# Fitting a minibinder to a TIGR02444 family protein

A tryptophan presents its broad ring at a largely helical site on our target, a TIGR02444 family protein from unclassified Nitrospirota. We explore this site with a 77-residue minibinder. All structures and binding outcomes here are computed; none is measured.

The target, possibly one domain of the protein: MPRLSPADAAQNLYAIISHALSGAALEDYGLSVSPAQGDQILRELLSLCLFWAWSALDAGLADKNRDRVWAMLSQRVGDAWAPDLGLPLQDLESYTAELSQRRRLYESLAREGGNPLAIATEAAGFMEAESIIGPEDRLKLLALMVDLVPVDELGAAVEELEIID

The starting binder: RRRRGRFGFFLNDPGRRIKRLFRRAIRLIPEIEDPVLKEEMRKQFEELIKQYPDMSDEEFEEALEKFVEYLEEILRQ

Predicted starting complex, target first:
């Protein structure tokens, strides 16, 4: 059972997410999108991954330690925004509110009994409804999400976790 | 409060088989040459997915299996 500081736990979760997102080769899934659409898709994938990290933390840790790790993970995402994730720095300021909105959406779906496939399906539907993707890309994006979003790995990472100061 | 059962879904049946069938359908639909039939199958697949919350996992697995078998039949011409 790894005994980690909140910062180290957050880094481990971020590494899982970063690795998963590095495998999101949109062209391999037949997604031929503009650079701006690619950035929007990457942000939505990141938010879905962060929801699952939150969900794992919420299930596995007492509220105080959950919140401590989540704060450090959020900070790490901010630090990595441009250099690792390649996202436009000007978009970071609005991302906190966007992530909160997405987390509430996915939490509501999970509360209704949603499993990882159901939540991915709603995420793809949301992206189509917001015109991030066209209808012809919905199933392609869903395939990508089912393959790449590391639900089970995030769960396993938190299940073994004990937080220390 | 803890949320159980969501993690490990794809590691055990029926979730593991559902994932395989789901991926199979996604790969087969683009192989349909007739664009009208392809669009109809895509629409039917999306409708099946939307019905999942009203089904047990086992019921969904069975429905998905039948849909994949139908796609495979279409592609055998």
């Amino acid at each position: 059972m790894p005994r980690l500081s909140p910062a180290d736990a957050a880094q481990n979760l971020y590494a899982i997410i970063s690795h998963a997102l590095s495998g999101a080769a949109l062209e391999d899934y037949g997604l031929s999108v503009s650079p701006a659409q690619g950035d929007q898709i990457l942000r939505e994938l990141l938010s879905l991954c962060l929801f699952w990290a939150w969900s794992a933390l919420d299930a596995g840790l007492a509220d105080k330690n959950r919140d401590r790790v989540w704060a450090m993970l959020s900070q790490r995402v901010g630090d990595a925004w441009a250099p690792d994730l390649g996202l436009p720095l000007q978009d970071l300021e609005s991302y906190t509110a966007e992530l909160s909105q997405r987390r509430r959406l996915y939490e509501s779906l999970a509360r209704e009994g949603g499993n990882p496939l159901a939540i991915a399906t709603e995420a793809a539907g949301f992206m189509e409804a917001e015109s991030i993707i066209g209808p012809e890309d919905r199933l392609k994006l869903l395939a990508l999400m089912v393959d790449l979003v590391p639900v089970d790995e995030l769960g396993a990472a938190v299940e073994e976790l004990e937080i220390i100061d | 409060r803890r949320r159980r059962g969501r993690f490990g879904f794809f590691l055990n049946d029926p979730g593991r088989r559902i994932k395989r069938l789901f991926r199979r359908a996604i790969r087969l639909i683009p192989e349909i040459e007739d664009p009208v039939l392809k669009e109809e199958m895509r629409k039917q697949f999306e409708e099946l997915i939307k019905q999942y919350p009203d089904m047990s996992d086992e019921e969904f697995e069975e429905a998905l299996e039948k849909f994949v078998e139908y796609l495979e039949e279409i592609l055998r011409q």

The binder's opening loop lies against the target's W52 and D152. Its first helix meets target L117, V146 and D147, and its second meets target T121, R138 and L139. Each mutant makes substitutions in the best binder so far, called the parent.

## 1. R2->A + F22->L

What happens if a loop arginine and a helix 1 phenylalanine both shrink? The mutant scores below the parent. Binder A2 loses arginine's hydrogen bond to the backbone of target A59. Leucine keeps target L117 but misses L142 and V146, which the ring reaches. Either loss could matter.

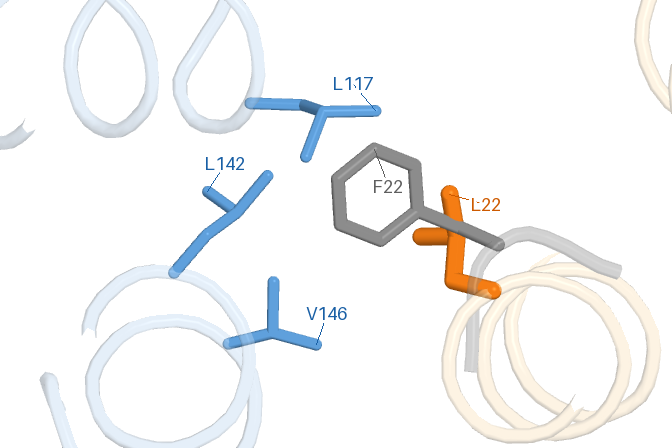
F22->L, with the old side chain gray, the new one orange, and target L117, L142 and V146 blue. These views use one predicted model apiece and draw its polar contacts as dashes; the discussion ignores those that don't recur across predictions.

## 2. I18->V

Can helix 1 spare a single carbon here? Removing it is predicted to impair binding. Both isoleucine and valine only graze target L117, so the contacts do not explain the result.

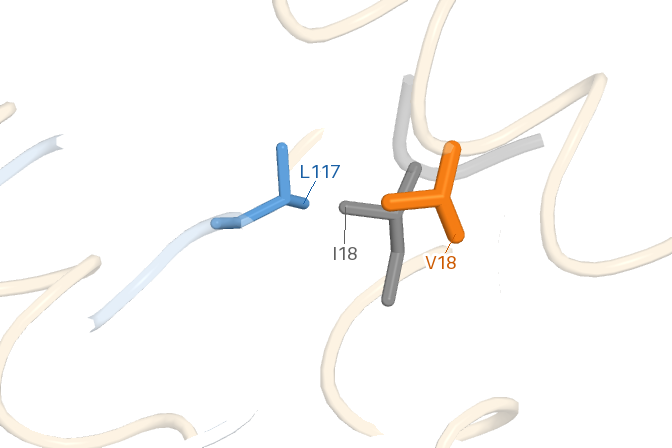
I18->V beside target L117.

## 3. F10->R + R23->V

Suppose the loop gains a charge while helix 1 loses one? This pair is inferior by the score. In the parent, F10 rests on target P116 and L117, and binder R23 forms a salt bridge with target D147. The mutant cannot be placed reliably, so its contacts are unknown.

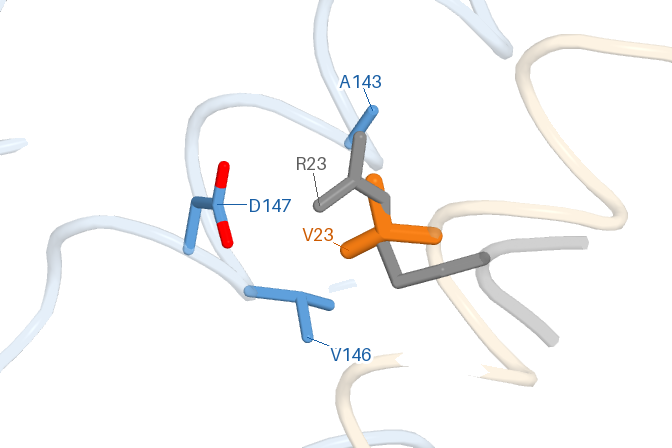
R23->V with target A143, V146 and D147.

## 4. F9->W + Y52->N

How does a larger loop ring fare alongside a small amide in helix 2? It scores about level with the parent, which stays. Binder W9 keeps target N115 and trades P116 for L117. Binder N52 hydrogen-bonds to target N115, where tyrosine simply leans against it.

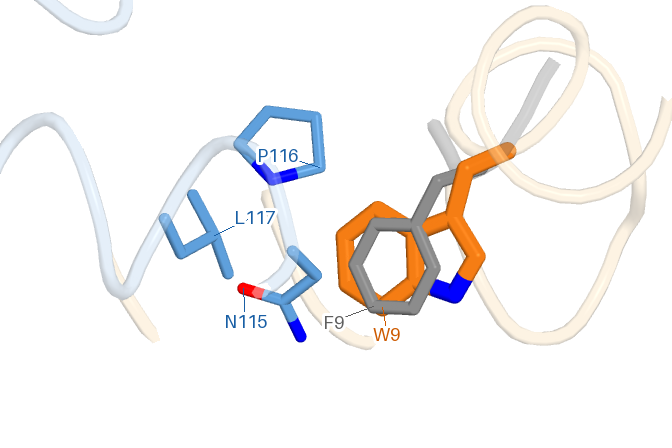
F9->W near target N115, P116 and L117.

## 5. F10->G

What if this loop position has no side chain? The mutant scores below the parent. Contact with target P116 and L117 disappears, the binder shifts, and its G8 loses a backbone hydrogen bond to target D152. The ring may help hold the loop in place.

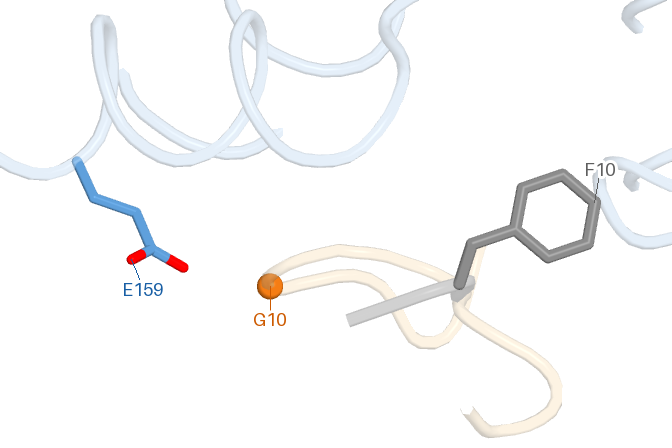
F10->G with target E159, the old binder overlaid on the new pose.

## 6. F22->L + I26->V

How do smaller hydrophobic residues suit helix 1? Together they are predicted to impair binding. Binder L22 again misses target L142 and V146, while valine keeps target A143 and adds L139. Suspicion falls on the missing ring, though the pair does not isolate it.

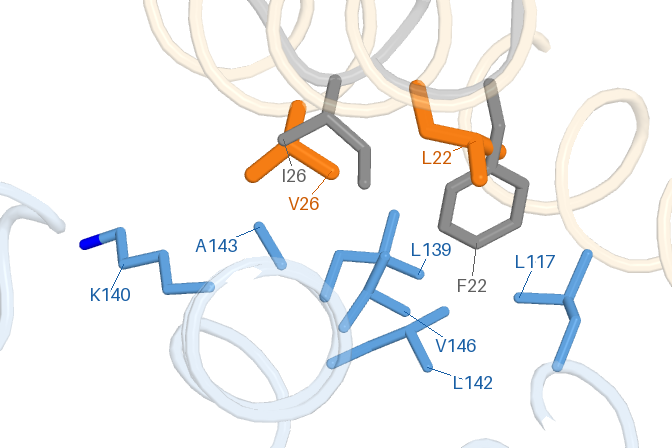
F22->L + I26->V among target L117, L139, L142, A143 and V146.

## 7. R4->L + K50->R

What follows from leucine in the loop and arginine in helix 2? The mutant scores above the parent, and both substitutions carry forward. Binder position 4 has no lasting contact before or after, and R50 approaches the like charge of target R138, whereas lysine has no steady partner. Binder R2 gains a salt bridge to target D58 but also nears the target's positive R66. These mixed contacts leave the gain unexplained.

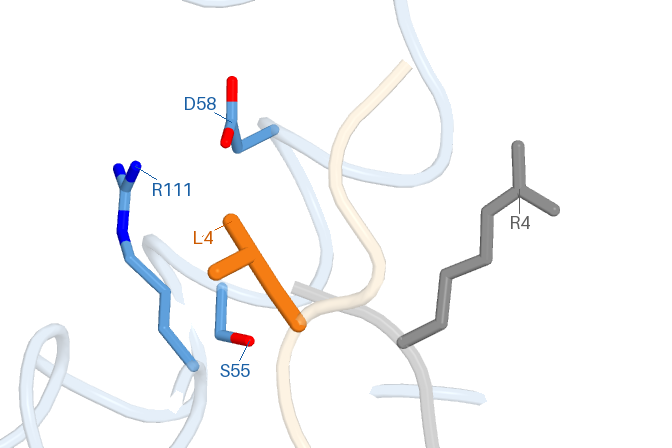
R4->L with target S55, D58 and R111, the old binder overlaid on the new pose.

## 8. F45->V + D57->T

How do valine in helix 2 and threonine in helix 3 compare? By the score, they are inferior. Binder V45 still meets target L139, perhaps covering it less fully than phenylalanine. Threonine drops a faint contact with target N115, and binder F10 loses target L117, so the cause is uncertain.

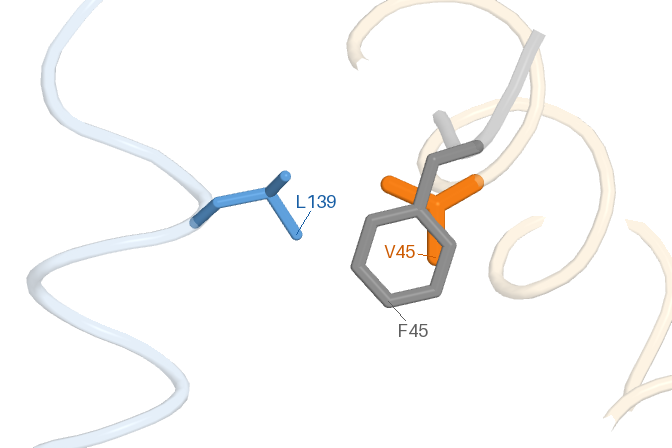
F45->V beside target L139.

## 9. P30->I

What does replacing a proline in helix 1 do? It is predicted to improve binding greatly, and this mutant becomes the parent. Proline makes no lasting contact, whereas isoleucine settles against target L139 and K140. Added hydrophobic burial is a likely reason, and restoring a backbone NH may also steady the helix. Farther away, binder F10 gains a backbone hydrogen bond to target D152.

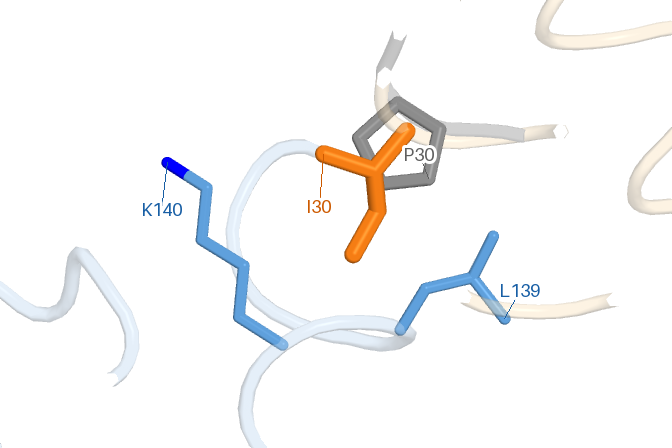
P30->I with target L139 and K140, the old binder overlaid on the new pose.

## 10. R3->F + Y52->S

What if the loop gains a ring and helix 2 gives one up? Predicted binding is essentially unchanged, and the parent stays. Unlike arginine, binder F3 lies against target W52 and A110. Serine replaces tyrosine's packing with a hydrogen bond to target N115. New contacts need not bring a net gain.

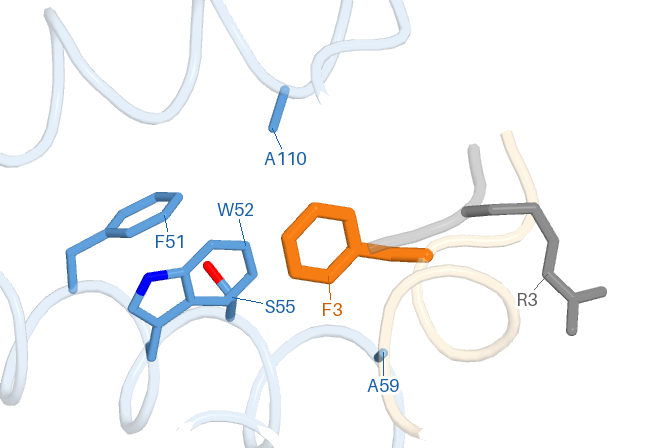
R3->F near target F51, W52, S55, A59 and A110.

## 11. I30->F + I49->H

Can rings stand in for isoleucines in helices 1 and 2? The mutant scores far below the parent. Phenylalanine keeps target K140 but leaves L139 for the target's G30. Histidine hydrogen-bonds to target T121 but loses A118. The binder's loop also loses its backbone hydrogen bonds to target D152. Branched aliphatic shapes may fit better at one or both positions.

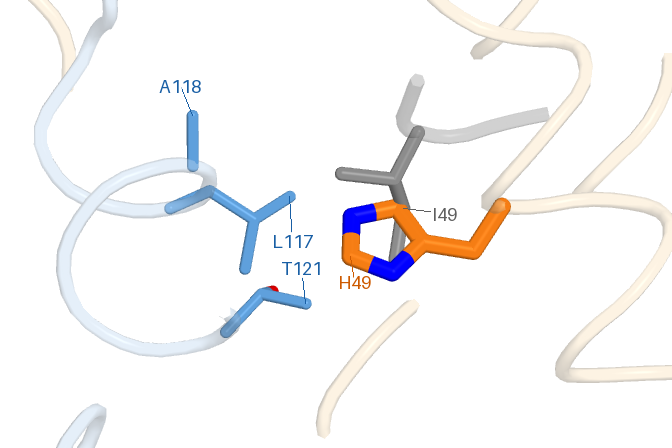
I49->H with target L117, A118 and T121.

## 12. F7->V + R42->M

What about valine in the loop with methionine in helix 2? The combination is predicted to impair binding. Binder F7 nestles among target W52, S55, A56, V151 and G155, of which valine reaches only G155. Methionine keeps target L139 and gives up both packing and possible repulsion with R138. The vacated pocket plausibly outweighs any charge relief.

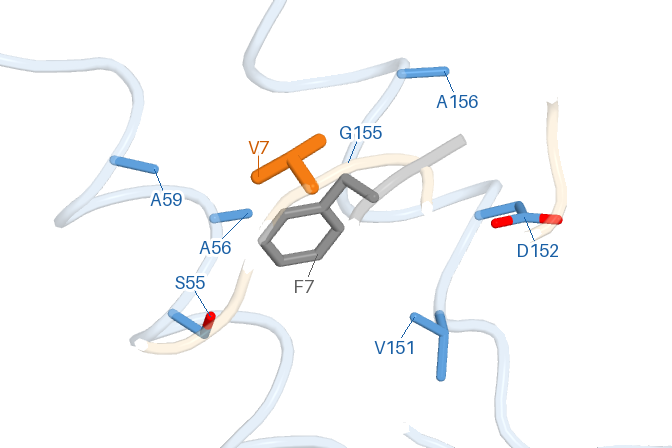
F7->V among target S55, A56, V151 and G155.

## 13. E46->K + Y52->K

How does helix 2 fare with two new lysines? It is far inferior by the score. Binder E46 forms a salt bridge with target R138, and lysine puts a like charge there instead. Binder K52 only brushes target N115, where tyrosine sits snugly. The charge reversal is the likelier cause, though it is not tested alone.

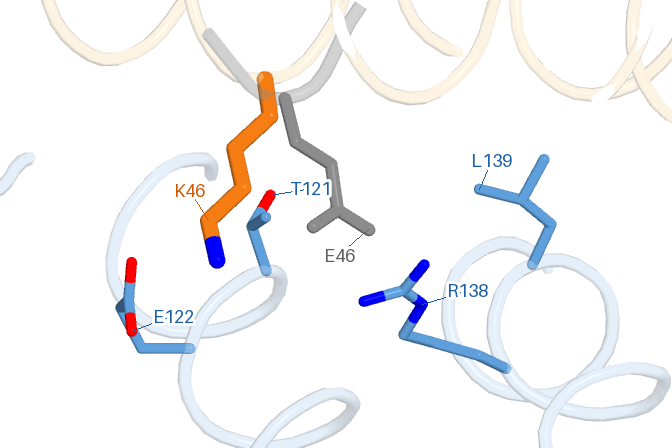
E46->K with target T121, E122, R138 and L139.

## 14. G8->A + R23->G

Suppose the loop loses a glycine and helix 1 acquires one? The result scores far below the parent. Binder A8 lacks glycine's backbone hydrogen bond to target D152, the salt bridge to target D147 vanishes with the arginine, and the binder shifts. Alanine may restrict the loop's shape, while glycine may loosen the helix.

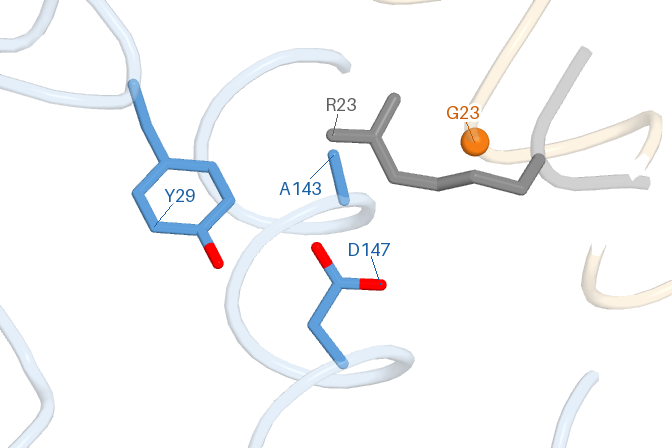
R23->G near target Y29, A143 and D147.

## 15. F22->M

Can a flexible hydrophobic chain replace this helix 1 ring? Methionine is predicted to impair binding severely. Like leucine, it retains target L117 but loses L142 and V146. This substitution stands alone, supporting the inference that the ring's breadth matters.

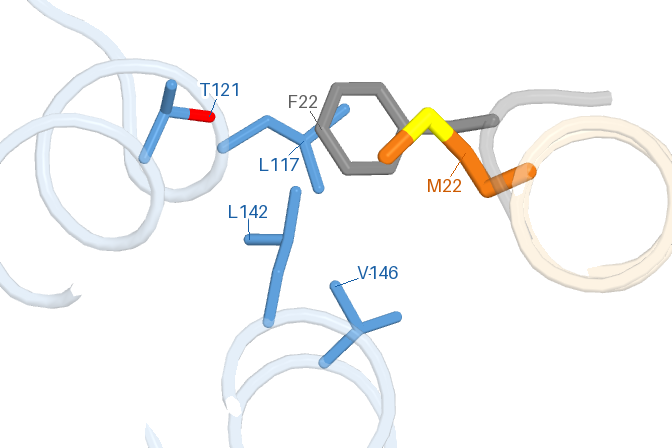
F22->M with target L117, T121, L142 and V146.

## What this target wants

The best design carries R4->L + P30->I + K50->R, scores far above the start, and has a confidently modelled interface.

Its sequence: RRRLGRFGFFLNDPGRRIKRLFRRAIRLIIEIEDPVLKEEMRKQFEELIRQYPDMSDEEFEEALEKFVEYLEEILRQ

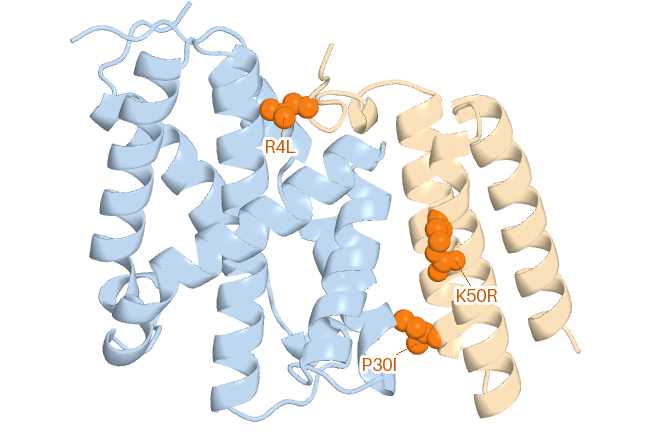
The final complex, with the target pale blue, the binder pale orange, and side chains that differ from the start as orange spheres.

The predictions favor a hydrophobic face on binder helix 1. The clearest evidence supports an aromatic F22 spanning target L117, L142 and V146, and a branched binder I30 against target L139 and K140. Between them, binder I26 covers target L139, L142 and A143.

In the loop, they favor a ring at binder F10 over target P116 and L117. Paired substitutions also suggest keeping binder F7 beside target W52 and binder G8 bonded to target D152. With the same caution, they support aliphatic binder I49 against target A118 and T121, positive binder R23 opposite target D147, and negative binder E46 opposite target R138.

Binder position 52 appears to tolerate small, neutral hydrogen-bonding residues. The predictions argue against shrinking the binder's anchoring rings, trimming its I18, or breaking its salt bridges to target D147 and R138.